Researcher: The target is large ribosomal subunit protein uL10 from Flavobacterium psychrophilum: MTREEKSIAIGDLTEKLAGTNILYVADISGLNAETTSNLRRACFKAGIKLEVVKNTLLVKAMEASDKDFGDLPLTLKGNTSIFFADVANGPAKIIKDFRKKSDKPLLKGAFINDEIYIGDNLLDSLVNLKSRDEVIGEIIGLLQSPAKRVIAALLNNAESKGEVAE

The starting antibody Fv, numbered sequentially along each chain, is: VH: EVQLVESGGGLVQPGGSLRLSCAASGFTFSMAQMNWVRQAPGKGLEWVGQIKSKAKSYTTHYAESVKGRFTISRDDSKNSLYLQMNSLKTEDTAVYYCARIARFKPRSHYWGQGTTVTVSS VL: DIVMTQTPLSLSVTPGQPASISCKSSQSLVDEYGRNLLNWVLQKPGQSPQRLIYEVSNRFSGVPDRFSGSGSGTDFTLKISRVEAEDVGVYYCMQYLTLLTFGQGTKLEIK

Modeller: All structures and effects on binding here are computed estimates, untested by experiment.

Researcher: What happens to binding with R to Y at VH position 107?

Modeller: It is predicted to weaken. R107, in CDR-H3, only grazes target E63, A64 and S65, and the tyrosine variant has no reliable pose. A bulky ring may be hard to accommodate there.

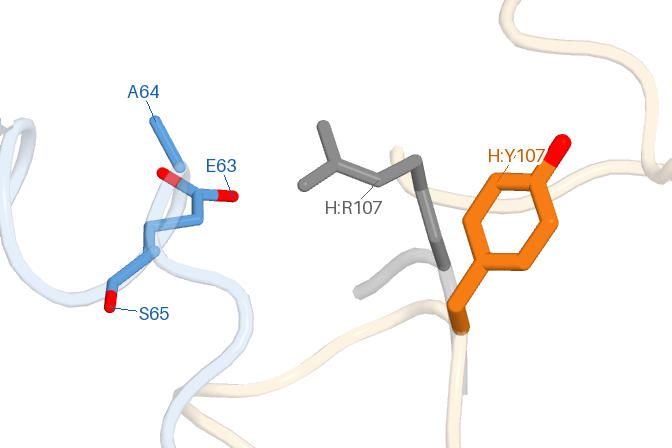
VH R to Y at position 107 with target E63, A64 and S65, showing the old side chain in gray, the new in orange and target residues in blue. Each close-up shows one of several predicted models, with close polar atoms joined by dashes; only those that persist from model to model count as bonds in the text.

Researcher: Is A to G at VH position 55 predicted to strengthen or weaken binding?

Modeller: Predicted to weaken it. This CDR-H2 alanine rests against target I116. Glycine removes the methyl group and may loosen the loop, and the binder's placement becomes uncertain.

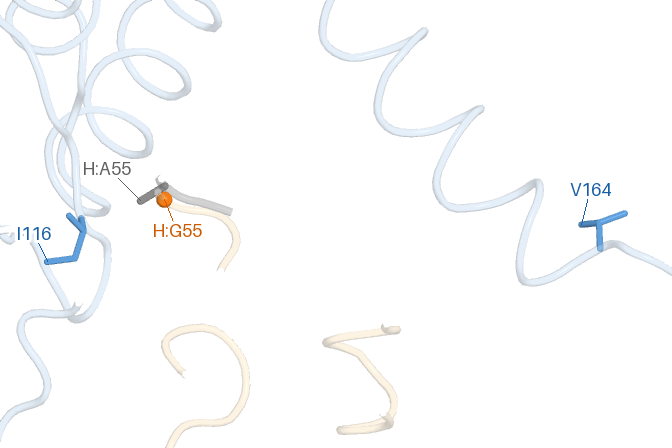
VH A to G at position 55, with target I116 and V164.

Researcher: How does S to R at VH position 57 look?

Modeller: Poor; predicted binding deteriorates. S57, in CDR-H2, has no stable target contact and the variant has no dependable pose, so contacts don't explain the loss.

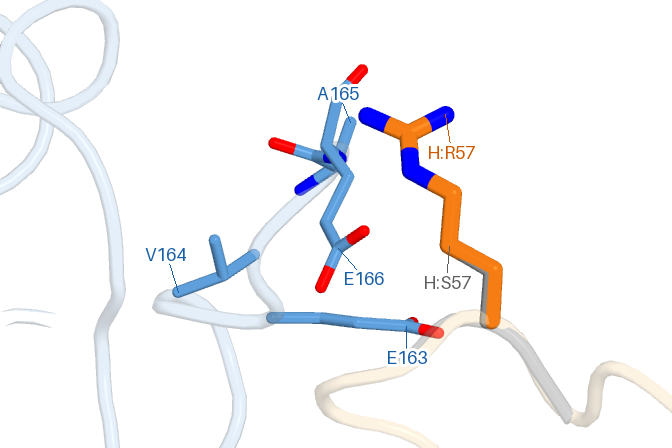
VH S to R at position 57, overlaid on the earlier pose, with target E163 through E166.

Researcher: Does A to M at VH position 55 reduce the hold on the target?

Modeller: Yes, the predicted hold is greatly reduced, and no convincing pose emerges. The space beside target I116 probably suits alanine's methyl but not a long side chain, even a hydrophobic one.

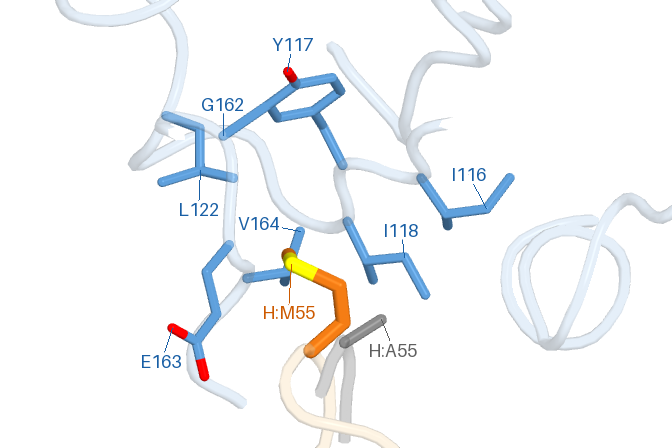
VH A to M at position 55, overlaid on the earlier pose, with target I116, Y117 and I118.

Researcher: What happens with R to E at VH position 100?

Modeller: Modelled binding gets weaker. R100, in CDR-H3, forms a salt bridge with target D68. Glutamate would turn that attraction into repulsion, which may be why the variant cannot be placed reliably.

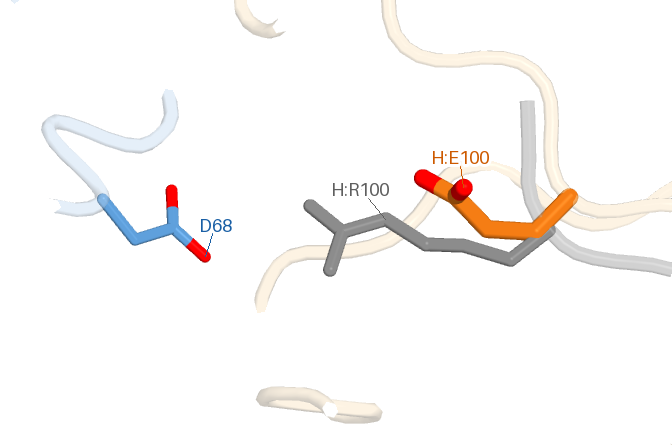
VH R to E at position 100, with target D68.

Researcher: Should K to G at VH position 54 strengthen or weaken binding?

Modeller: It is predicted to weaken it. K54 makes no lasting target contact, yet the pose becomes uncertain without it. Contacts offer no explanation, though glycine might make CDR-H2 too flexible.

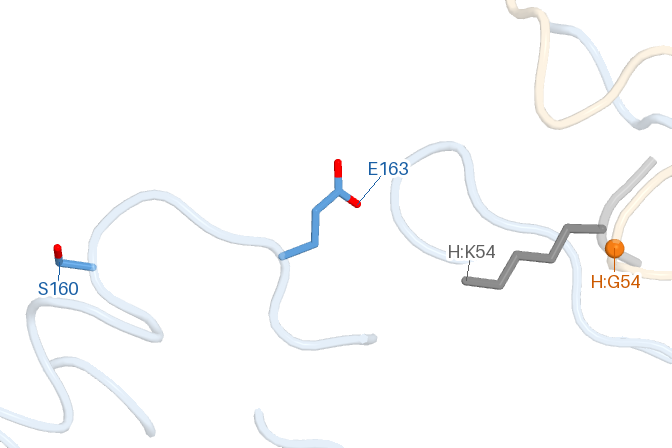
VH K to G at position 54, with target S160 and E163.

Researcher: How does R to G at VH position 107 look?

Modeller: Promising: predicted binding improves, and this variant replaces the start as the current lead. Arginine's glancing contacts with target E63, A64 and S65 disappear, glycine makes no steady ones, and the pose shifts. Removing bulk may let the binder settle better.

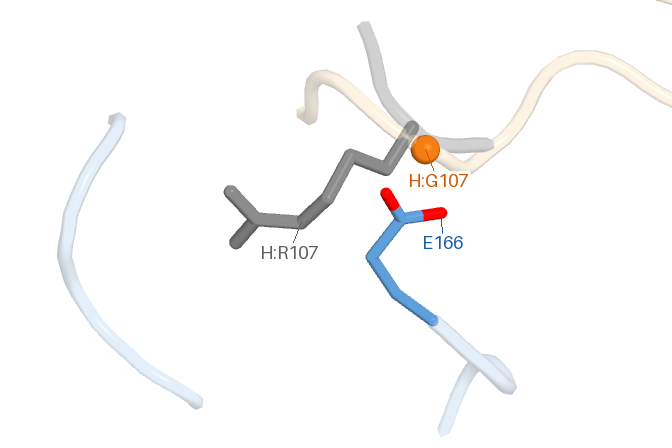
VH R to G at position 107, with the earlier binder overlaid on the new pose and target E166 drawn.

Researcher: Do F to H at VH position 27 and T to N at VH position 28 together reduce the hold?

Modeller: Yes, the expected hold is reduced. Neither original CDR-H1 residue touches the target consistently, and the variant lacks a trustworthy pose. The cause is unclear, and neither substitution can be singled out.

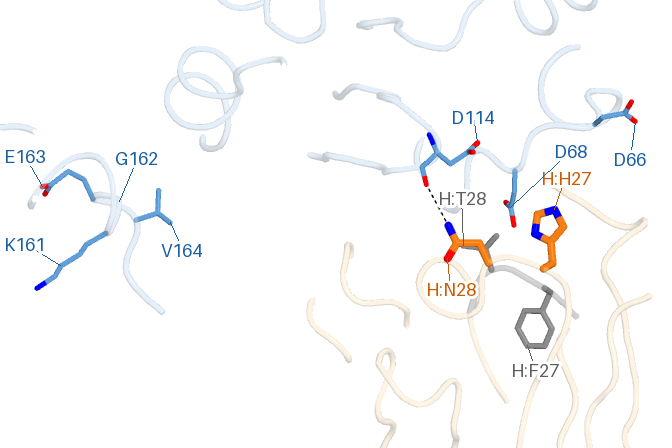
VH F to H at position 27 and T to N at position 28, with target D66, D68 and D114.

Researcher: What happens if we go with K to L at VH position 56?

Modeller: Predicted binding improves greatly, making this the current lead. Leucine lies against target D71, as lysine does. Elsewhere, VH M31 gains contact with target G70, and VH Q33 gains a hydrogen bond to D71. The benefit may come from seating these neighbours better.

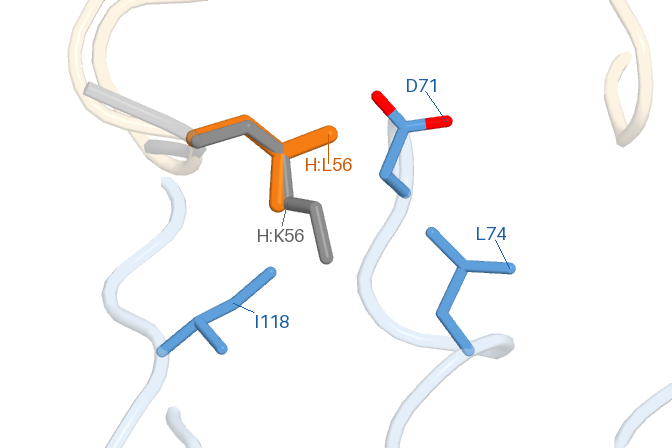
VH K to L at position 56, with target D71, L74 and I118.

Researcher: Is Y to F at VL position 33 expected to strengthen or weaken binding?

Modeller: Expected to strengthen it, so it joins the current lead. The CDR-L1 tyrosine touches target T56 and V59 and hydrogen bonds to the backbone of P73 and L76. Phenylalanine loses those bonds but keeps the packing and extends it to L76. The ring apparently matters more than the hydroxyl, which is costly to strip of water.

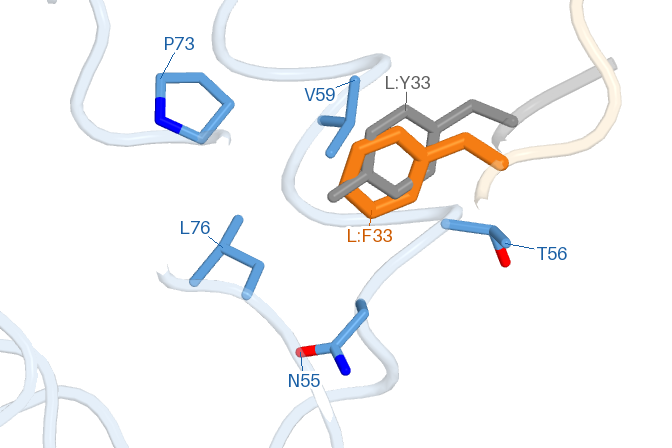
VL Y to F at position 33, with target T56, V59, P73 and L76.

Researcher: How does F to T at VL position 33 look?

Modeller: Very poor; computed binding deteriorates sharply. Threonine still meets target T56 and V59 but loses L76, and VH K105 loses a hydrogen bond to the backbone of target K67. Threonine seems too short to cover this largely nonpolar patch.

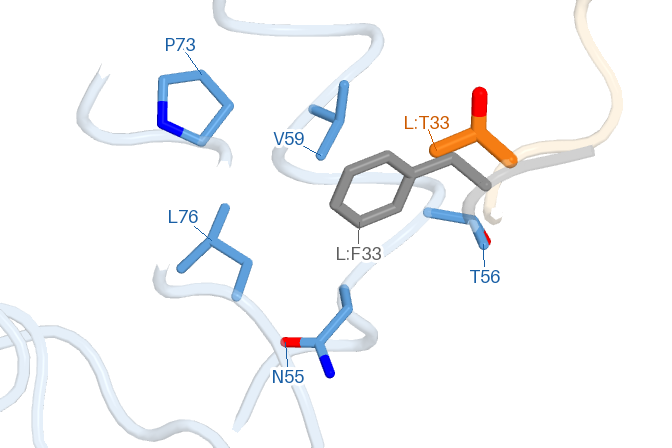
VL F to T at position 33, with target T56, V59 and L76.

Researcher: Does A to D at VH position 55 reduce the hold?

Modeller: Yes, the modelled hold weakens. Aspartate keeps alanine's contacts with target I116 and I118 but sits near target D71, where the like charges probably repel. VH Q33 also loses its packing against D71, and VH K105 its bond to the backbone of target K67.

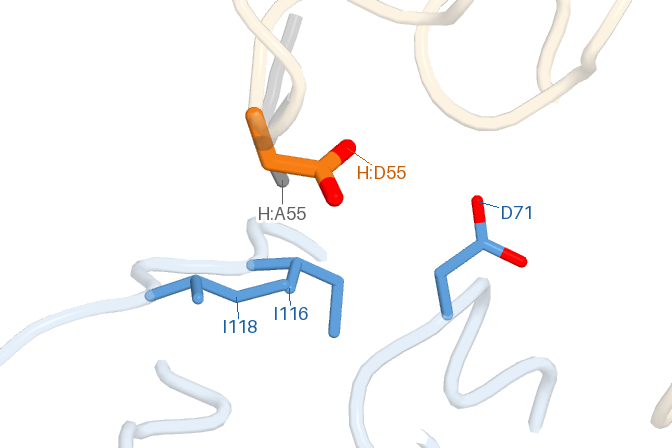
VH A to D at position 55, with target D71, I116 and I118.

Researcher: What happens with F to L at VH position 104?

Modeller: Predicted binding gets much weaker. This CDR-H3 ring sits against target V59, P73 and L74, and with leucine no credible pose remains. Hydrophobicity alone seems insufficient without the broad aromatic face.

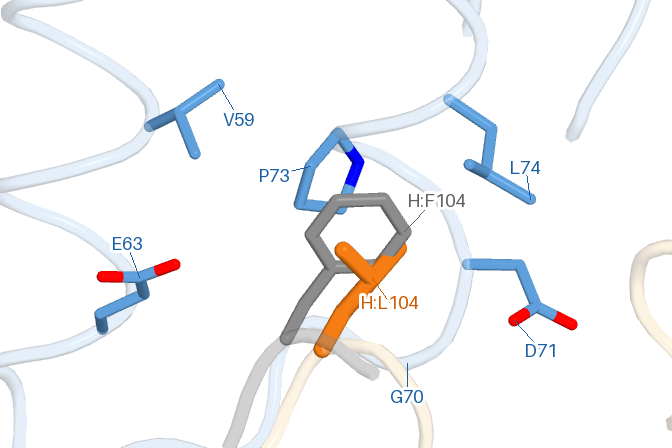
VH F to L at position 104, with target V59, P73 and L74.

Researcher: Are M to N at VH position 31 and Q to R at VH position 33 together predicted to strengthen or weaken binding?

Modeller: Predicted to strengthen it, and both CDR-H1 substitutions enter the current lead. Methionine spreads across target D68, G70, F111, D114, E115 and I116; asparagine keeps the I116 packing and hydrogen bonds to the backbone of D68 and D114. Arginine replaces glutamine's hydrogen bond to target D71 with a salt bridge. VH L56 also reaches target I118, although VH K105 loses its bond to target K67. The new polar pairings plausibly suit this acidic surface, but the two contributions cannot be separated.

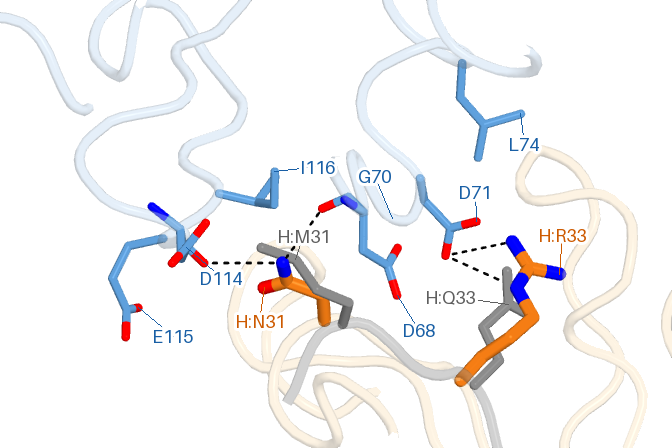
VH M to N at position 31 and Q to R at position 33, with target D68, D71, D114 and I116.

Researcher: How does T to K at VH position 28 look?

Modeller: Unremarkable, with predicted binding about the same, so the current lead keeps threonine. T28 only brushes target D68 and D114, whereas lysine rests on D114 and forms a salt bridge with E115. The cost of ordering and desolvating lysine may cancel that gain.

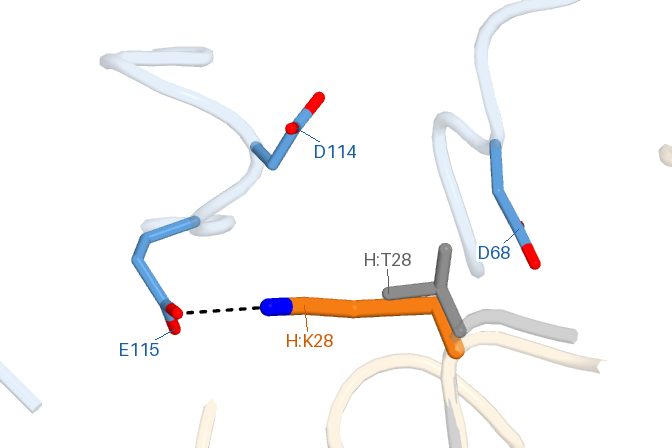
VH T to K at position 28, with target D68, D114 and E115.

Researcher: Which design ranks highest overall?

Modeller: The one combining VH N31, R33, L56 and G107 with VL F33, predicted to bind far better than the start, with a confidently modelled interface: VH: EVQLVESGGGLVQPGGSLRLSCAASGFTFSNARMNWVRQAPGKGLEWVGQIKSKALSYTTHYAESVKGRFTISRDDSKNSLYLQMNSLKTEDTAVYYCARIARFKPGSHYWGQGTTVTVSS VL: DIVMTQTPLSLSVTPGQPASISCKSSQSLVDEFGRNLLNWVLQKPGQSPQRLIYEVSNRFSGVPDRFSGSGSGTDFTLKISRVEAEDVGVYYCMQYLTLLTFGQGTKLEIK

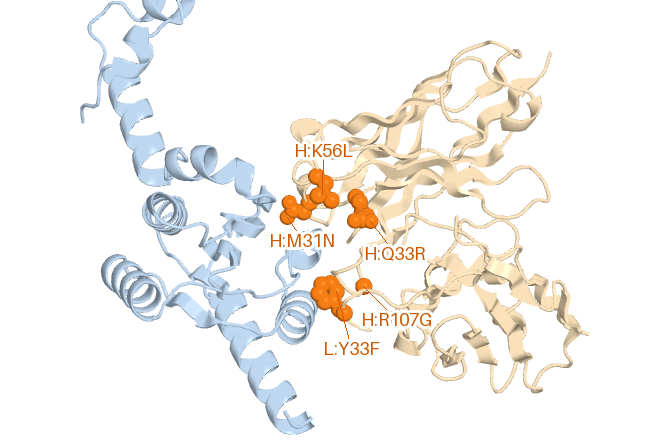
The final complex, with the target pale blue, the binder pale orange and side chains that differ from the start as orange spheres.

Researcher: What does this target want from a binder?

Modeller: The predictions favor aromatic rings at VH 104 and VL 33 over the target's hydrophobic V59, P73, L74 and L76. They pair its acidic residues with arginines: VH R100 with D68, VH R33 with D71 and VL R35 with E63. VH N31 and K105 add hydrogen bonds to the target backbone, while VH A55 and L56 supply nonpolar contact around target I116 and I118. At VH 107, glycine fares best of the residues tried.

They disfavor shrinking either ring, reversing the charge at VH 100, or giving VH 55 more bulk, a negative charge or no side chain. Positions without steady contacts, such as VH 54 and 57, are not necessarily free to change, and an extra salt bridge need not improve predicted binding.